Mutating an antibody Fv against a Sel1 repeat protein

The target is a Sel1 repeat family protein from a Gammaproteobacteria bacterium: MKAAEQGDAEAQFHLGLIYDLGDGVPEDNATAMHWYQKAAEQGEVRAQVNLGSMYARGDGVLKDDMAAFNWYQKAAELGFAMAQYNVGVMYDFGRGVPENEVMAVHWYQKSAKQGDFFAQWNLAVKLYNGEGVAEDKVQAYAWIDIAAERSNNSEIIDVKEIIASTLTQAEIAAAENLSIELSKTSDRKAE

The starting Fv is: VH: QVQLVQSGAEVKKPGASVKLSCKASGYTLGYYIAHWVRQAPGQSLEWLGWILQKKRKTQYSQKFQDRVTITRDTSARTSYMELSSLRSGDTAVYFCARSFGLPPFLELLYWGKGTLVTVSS VL: DIQMTQSPDSLAVSLGERATINCKSSQSLYNEKDKINLLAWYQQKPGQPPKVLIYWADKRASGVPDRFSASGSGTDFTLTISSLQAADVAVYYCHQTLDDRWTFGQGTKVEIK

Backbone model:
Amino acid sequence: MKAAEQGDAEAQFHLGLIYDLGDGVPEDNATAMHWYQKAAEQGEVRAQVNLGSMYARGDGVLKDDMAAFNWYQKAAELGFAMAQYNVGVMYDFGRGVPENEVMAVHWYQKSAKQGDFFAQWNLAVKLYNGEGVAEDKVQAYAWIDIAAERSNNSEIIDVKEIIASTLTQAEIAAAENLSIELSKTSDRKAE
Amino acid sequence: QVQLVQSGAEVKKPGASVKLSCKASGYTLGYYIAHWVRQAPGQSLEWLGWILQKKRKTQYSQKFQDRVTITRDTSARTSYMELSSLRSGDTAVYFCARSFGLPPFLELLYWGKGTLVTVSS
Amino acid sequence: DIQMTQSPDSLAVSLGERATINCKSSQSLYNEKDKINLLAWYQQKPGQPPKVLIYWADKRASGVPDRFSASGSGTDFTLTISSLQAADVAVYYCHQTLDDRWTFGQGTKVEIK
Repeated sequence: MKAAEQGDAEAQFHLGLIYDLGDGVPEDNATAMHWYQKAAEQGEVRAQVNLGSMYARGDGVLKDDMAAFNWYQKAAELGFAMAQYNVGVMYDFGRGVPENEVMAVHWYQKSAKQGDFFAQWNLAVKLYNGEGVAEDKVQAYAWIDIAAERSNNSEIIDVKEIIASTLTQAEIAAAENLSIELSKTSDRKAE
Repeated sequence: QVQLVQSGAEVKKPGASVKLSCKASGYTLGYYIAHWVRQAPGQSLEWLGWILQKKRKTQYSQKFQDRVTITRDTSARTSYMELSSLRSGDTAVYFCARSFGLPPFLELLYWGKGTLVTVSS
Repeated sequence: DIQMTQSPDSLAVSLGERATINCKSSQSLYNEKDKINLLAWYQQKPGQPPKVLIYWADKRASGVPDRFSASGSGTDFTLTISSLQAADVAVYYCHQTLDDRWTFGQGTKVEIK
């Protein structure tokens, strides 16, 4: 608390989180936003993401997709996978920024390589359909295979089977090898 | 797991309008198609229309095209169906359903639990 | 619009026996690009939403028991329950997605004899 008032960015983030969750105090989105703002301006990535999310939902502030995009973009440039996913989504749907499928794929790729499950799923869909990227059903299978390992969701299993039905046996083998290689990249990020 | 959460039951007078909502939770593909289908008591399924969420493109049943409007709010992951000029024959359970935007995967629908709309004087 | 006609309208089958439901479309449901038939089968139990059983005319959806199978192409399609169980009492619908205006068959009610 005193550290947050003295400008400690991590303390500011945690104080924002306390008011955001109502942990030992009444939930107060305006106060949470105040402390997140201070931490985010100092480059605290989690505060940038949470502040972006508050603008995207309109929690204690009028919904503002442009403000949400700007804060997510800052965290994404710092390499935070969840922020990269959210920037990808905002380009994909034209939220706070004009719709741009090429940029959506760019940010999904960065996030997916860091193991973000939702980015892996969305990237697979983009590759399957050739939207913002050249159609590549082998790579689409590889990404959905990685995402499916982390979920019992029947939709992911169904999608994996659908993509497989469009591939030869040789292509499936290539995609499974690619899946293994892409998973190694994700594991290295956990160090 | 993706679940479709539909708005609550409605009781309406003839001549009124009703607007129903359907929110997707869990995983969301940016390319799903939202469908609206109704079922009157003891009757078959009756397709009302669809909306392609990303491009705002719609298609309606010819029977309903003059009275039905399907809209969406992509930020809230929600589809809306509005039916105007209600009559007693519109009493039904109204389902939302979604499909993946992965041609030819469009046949695989995931359904909400339905919303009862009762039209009575 | 593509018309979908199911037969029979209702069917009573003894436990453990085979149930067969037919669906006919007014035009071919074969998609030349993907080389599949764009027909699905749905099961609806009382008070529940429909549940997908079969897609692409012959592919079982995830979690659907092996006793459900389907075949057909073009305009003529069949759903088979190889050994009817009490849990299979439901109305079954065929459904086409070839055309932008989706249509359902009128349904086939399956009961225990």

The site is mostly helical, with aromatic and aliphatic residues (F93, F118, W121, V125, I162) among acidic ones (D92, E131, E155, D158). H: and L: mark the antibody's heavy and light chains, and unprefixed residues are the target's. Numbering runs sequentially along each chain. All structures and binding outcomes here are computed, not measured. Each round builds on, and is compared with, the running best.

Round 1 makes H:P103K in CDR-H3. The starting design has no reliable modelled placement, so the proline's contacts are unknown. The result is a large predicted gain, and the mutation is kept. The lysine forms a salt bridge with E131, and its backbone hydrogen bonds to Y128 and N129. Both charge and backbone may matter, since proline has no amide hydrogen to donate.

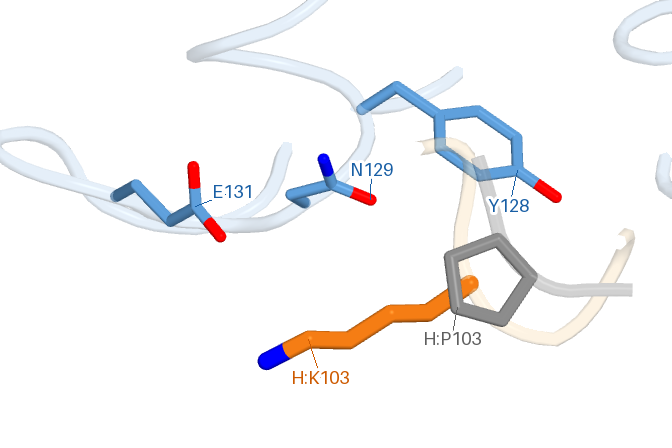
H:P103K near Y128, N129 and E131, with the old side chain gray, the new one orange and the target's residues blue. In every panel, a dashed line is a polar contact in that particular model; a bond that most other predictions lack is treated as absent in the text.

Round 2 tries H:L109E, at a CDR-H3 leucine that only grazes I162. The calculation strongly disfavors it. The glutamate sits near D158, and repulsion probably unsettles the loop: H:F100 loses W121, and H:K103 loses its salt bridge.

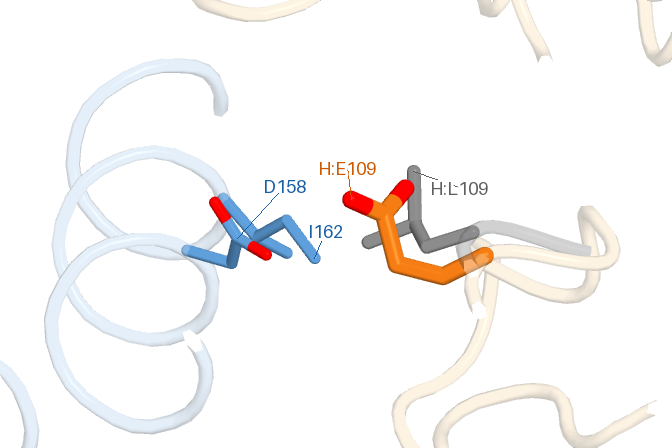
H:L109E with D158 and I162.

Round 3 is H:L102V, shortening a CDR-H3 leucine that lies against V125, Y128, V159 and I162. A large predicted loss follows, and the complex can no longer be placed with confidence. Valine likely lacks the reach to fill this hydrophobic patch.

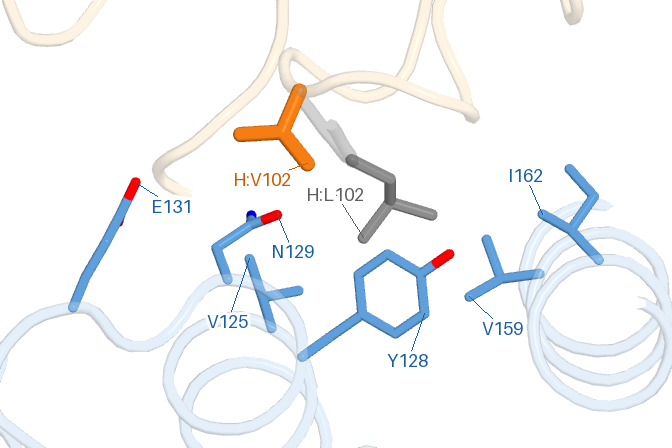
H:L102V with V125, Y128, V159 and I162.

In round 4, H:Y27T replaces a CDR-H1 tyrosine resting on F117, F118 and N153. This is a predicted gain and joins the running best. Threonine keeps only F118, while L:D34 loses a salt bridge to K137 and L:W56 leaves I162. These contacts don't explain the improvement.

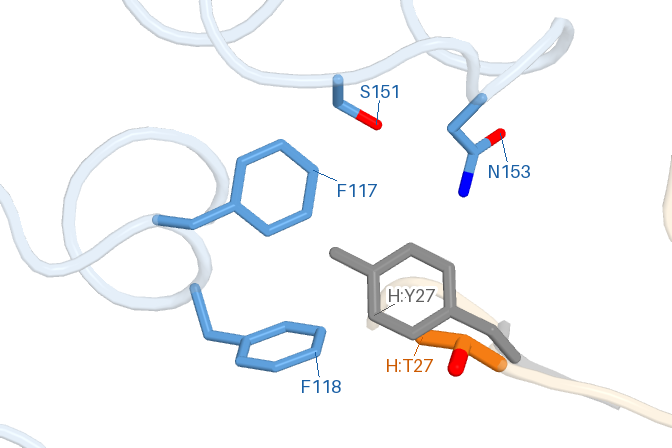
H:Y27T with F117, F118 and N153.

Round 5 makes H:L29I in CDR-H1, where leucine touches F117, F118, W121 and I156. It is disfavored by the calculation. Isoleucine holds the aromatics but misses I156, and the backbone hydrogen bond from H:G30 to W121 disappears. Branching next to the backbone may fit this spot poorly.

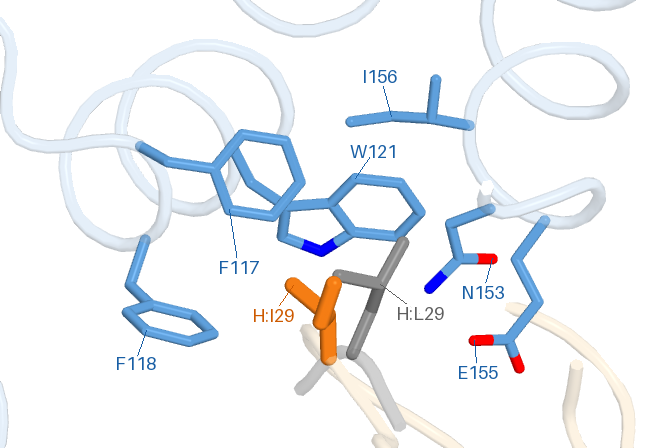
H:L29I with F117, F118, W121 and I156.

Round 6 combines H:G30L + H:G101N, at glycines whose backbones hydrogen bond to W121 and N129, respectively. The calculation favors the pair, and both are carried forward. Those bonds survive, and H:L30 adds packing against V89 and F93. The extra hydrophobic contact is a plausible cause, though this round cannot separate the mutations.

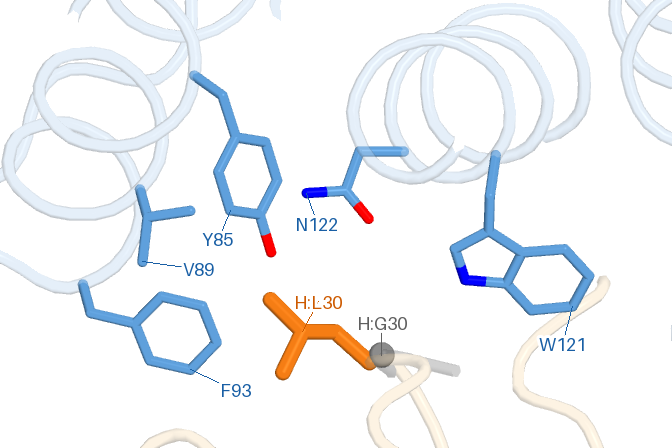
H:G30L with V89, F93 and W121.

Round 7 tries H:K54H in CDR-H2. The lysine forms salt bridges with D92, E99 and E101, hydrogen bonds to the D92 backbone and lies against F93, close to the like charge of K126. The outcome is a predicted loss. Histidine retains only F93, and H:Q53 slips off that ring. A shorter, mostly neutral side chain is presumably a poor partner for the acidic cluster.

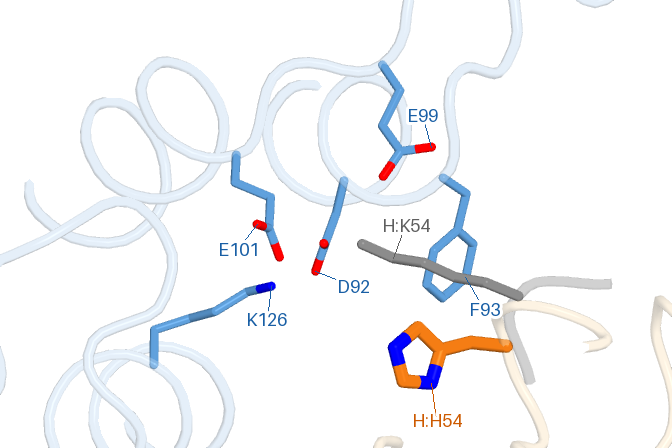
H:K54H with D92, F93, E99, E101 and K126.

Round 8 pairs H:F100H + H:F105Y in CDR-H3. H:F100 spans W121, E155, D158, V159 and I162, while H:F105 touches I162. Together they give a predicted loss. The tyrosine still meets I162, but the histidine keeps just W121 and V159. Thinner packing at H:100 may be responsible, although either mutation could contribute.

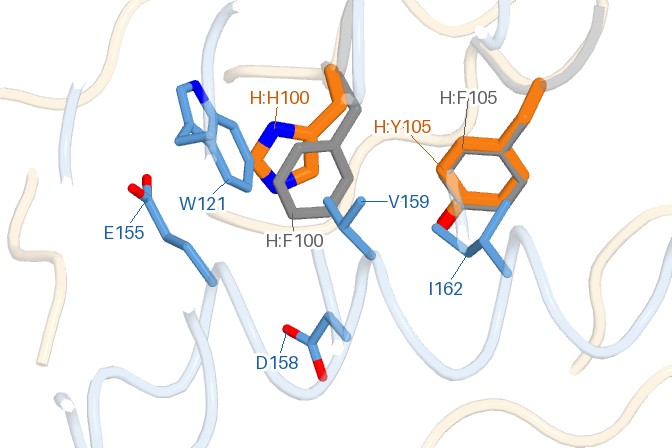
H:F100H + H:F105Y with W121, E155, D158, V159 and I162.

Round 9 is the reversion H:T27Y, at a threonine that by now hydrogen bonds to E155. The calculation disfavors it. Tyrosine trades that bond for contact with F118, and H:K103 loses its backbone bond to N129. Along with round 4, this suggests that a small polar residue suits the position better than a large ring.

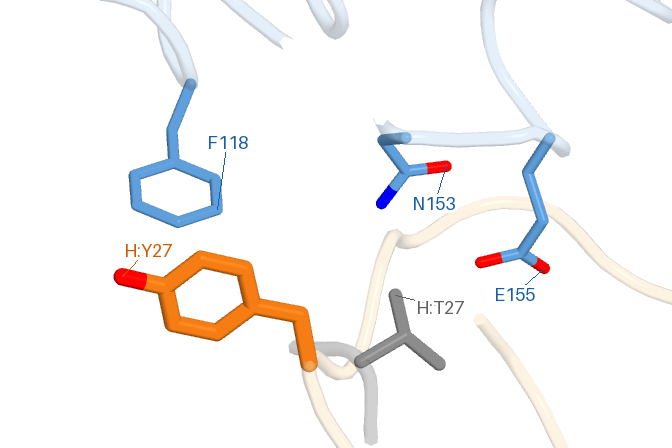
H:T27Y with F118, N153 and E155.

Round 10 makes H:F100H alone, at the phenylalanine reaching from W121 across to I162. This is a predicted loss. Histidine touches W121, E155 and V159 but not D158 or I162, and the H:K103 bond to N129 goes. The smaller, more polar ring likely covers this surface less well, which could account for round 8 without implicating H:F105Y.

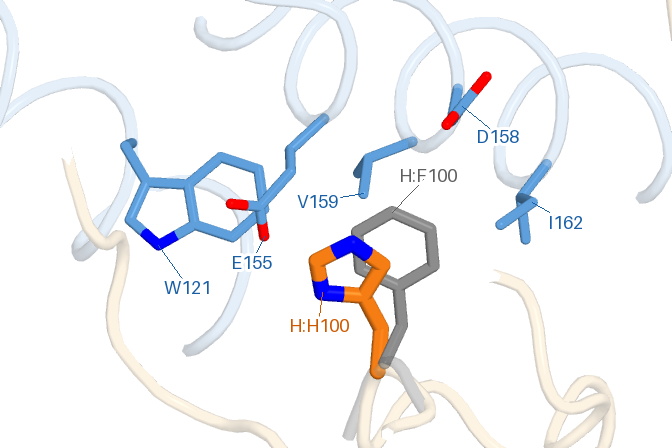
H:F100H with W121, E155, D158, V159 and I162.

Round 11 tries H:Y31S. This CDR-H1 tyrosine hydrogen bonds to D92 and Y108 and nestles among F93, N122, V125 and K126. The predicted loss is large. Serine merely brushes V125, while H:L29 loses F118 and H:L30 loses its bond to W121. The tyrosine seems to anchor the surrounding loop as well as fill its own space.

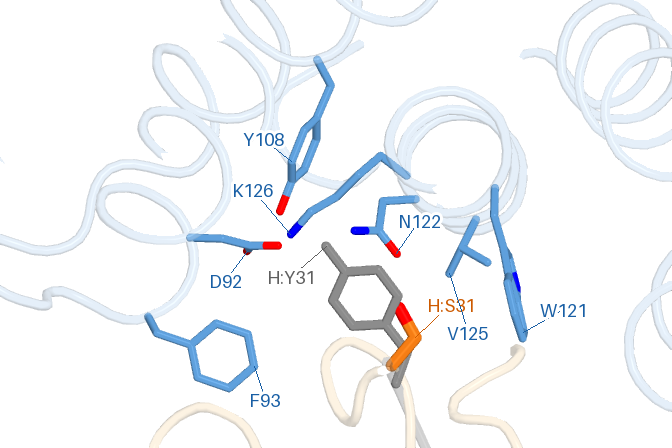
H:Y31S with D92, F93, Y108, N122, V125 and K126.

Round 12 combines H:K54H + H:F105Y, changing the lysine at the acidic cluster and the phenylalanine on I162. The pair is disfavored by the calculation. Tyrosine keeps I162, but histidine makes no salt bridges, and H:Y31 and H:Q53 both leave F93. Given round 7, losing the lysine is probably explanation enough.

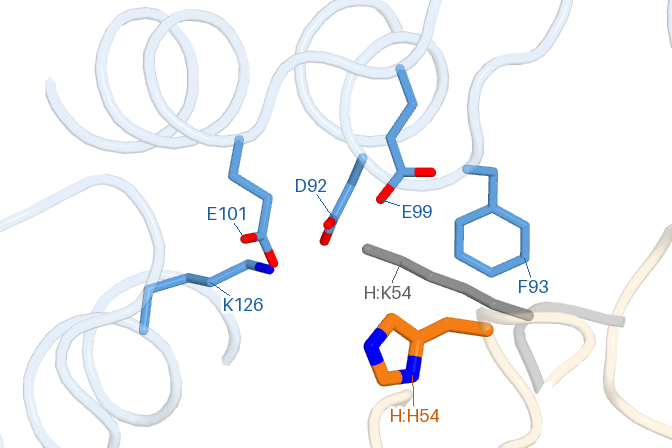
H:K54H with D92, F93, E99 and E101.

Round 13 makes H:Y110F + L:K33W. The CDR-H3 tyrosine rests on E155 and hydrogen bonds to D158, and the CDR-L1 lysine hardly reaches E135. A large predicted loss results. Phenylalanine keeps E155 but has no hydroxyl for D158, and the tryptophan finds no lasting partner. The missing hydrogen bond is a reasonable suspect, but neither mutation is tested alone.

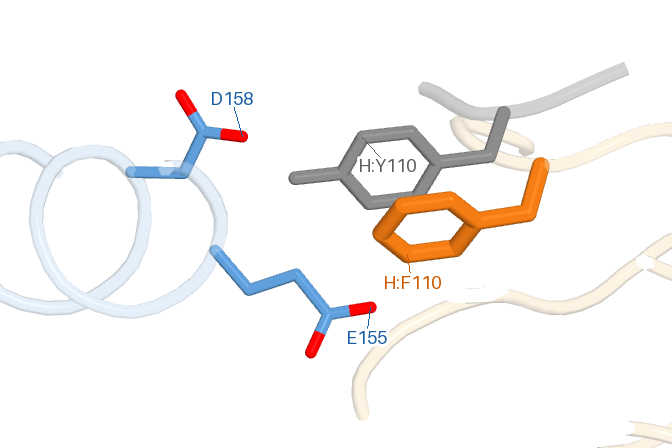
H:Y110F with E155 and D158.

Round 14 tries H:F100Y + H:Y110W, at the phenylalanine between W121 and I162 and the tyrosine bonded to D158. The calculation disfavors the combination. H:Y100 preserves the packing and adds its own hydrogen bond to D158, whereas H:W110 only skims E155. The contacts point toward H:110 as the cost, though the effects remain entangled.

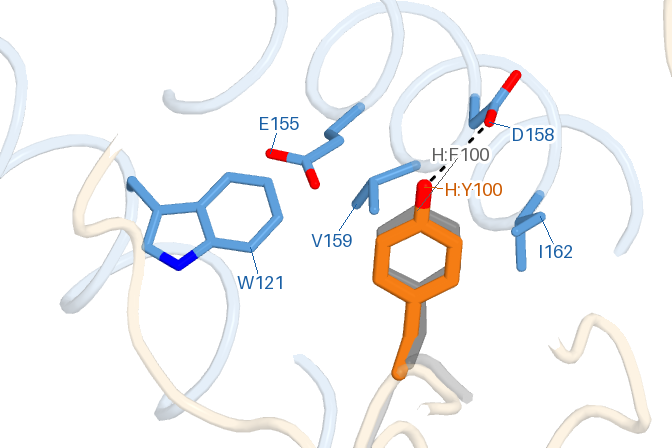
H:F100Y with W121, E155, D158, V159 and I162.

Round 15 is H:L30V, where leucine touches V89 and F93 and bonds through its backbone to W121. It comes out as a predicted loss. Valine keeps the backbone bond but reaches neither hydrophobic partner, and H:Q53 also loses F93. This supports the idea that leucine's length helped in round 6.

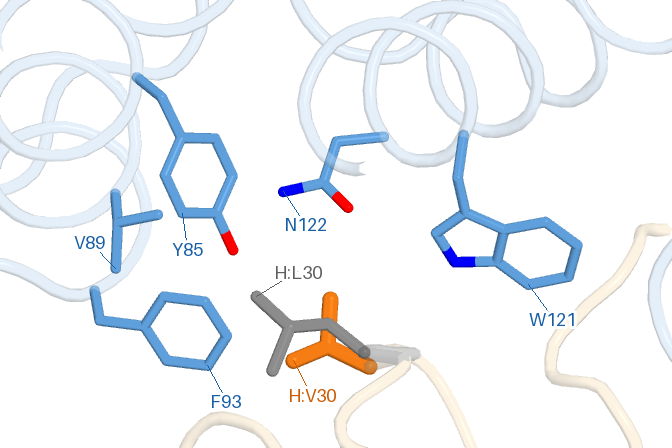
H:L30V with V89, F93 and W121.

Round 16 makes H:K103R, at the lysine engaging Y128, N129 and E131. Predicted binding is essentially unchanged, and the running best keeps lysine. Arginine preserves the salt bridge and backbone bonds and adds a hydrogen bond to the N129 backbone, while H:L30 loses V89. Either long cation appears to serve.

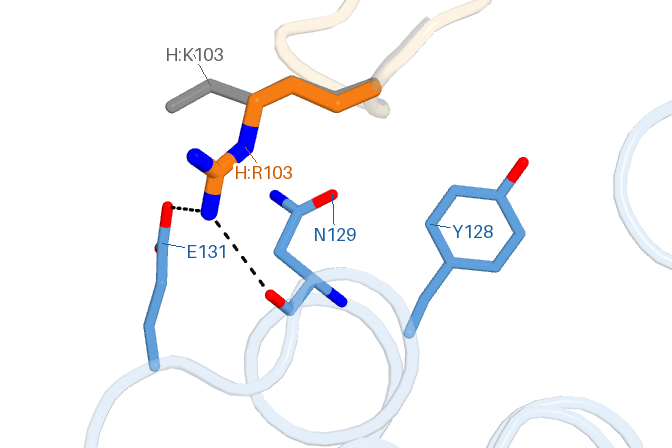
H:K103R with Y128, N129 and E131.

Round 17 tries H:Y31I, at the tyrosine bonded to D92 and Y108 and packed from F93 to K126. It is disfavored by the calculation, though less severely than serine. Isoleucine contacts only V125, and H:L29 and H:L30 lose contacts too. Hydrophobic bulk probably recovers part of tyrosine's role, but not its reach or hydrogen bonding.

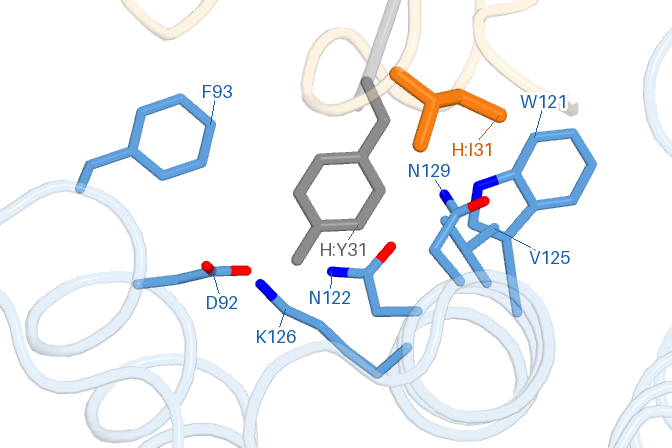
H:Y31I with D92, F93, N122, V125 and K126.

The overall best is the round 6 design, H:Y27T + H:G30L + H:G101N + H:P103K, a large predicted gain over the start with a confidently modelled interface: VH: QVQLVQSGAEVKKPGASVKLSCKASGTTLLYYIAHWVRQAPGQSLEWLGWILQKKRKTQYSQKFQDRVTITRDTSARTSYMELSSLRSGDTAVYFCARSFNLKPFLELLYWGKGTLVTVSS VL: DIQMTQSPDSLAVSLGERATINCKSSQSLYNEKDKINLLAWYQQKPGQPPKVLIYWADKRASGVPDRFSASGSGTDFTLTISSLQAADVAVYYCHQTLDDRWTFGQGTKVEIK

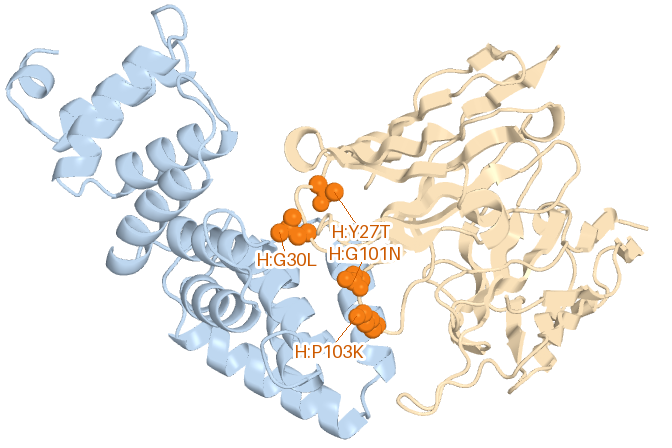
The whole final complex, with the target pale blue, the binder pale orange and the side chains that differ from the start as orange spheres.

For this target, the predictions favor an interface carried by the heavy chain, with the light chain only touching S165 and T166. The hydrophobic surface wants leucine at H:29 by F118 and W121, at H:30 by V89 and F93, and at H:102 by V125, Y128 and V159, plus a large ring such as phenylalanine at H:100. The acidic residues want lysine at H:54, lysine or arginine at H:103, and hydroxyls from tyrosine at H:31 and threonine at H:27. Tyrosine at H:110 also looks worth keeping, though that evidence comes only from paired mutations.

The calculations argue against swapping those leucines for beta-branched residues, shrinking H:Y31, putting histidine at H:54 or H:100, returning to tyrosine at H:27 or proline at H:103, and placing a negative charge at H:109 beside D158.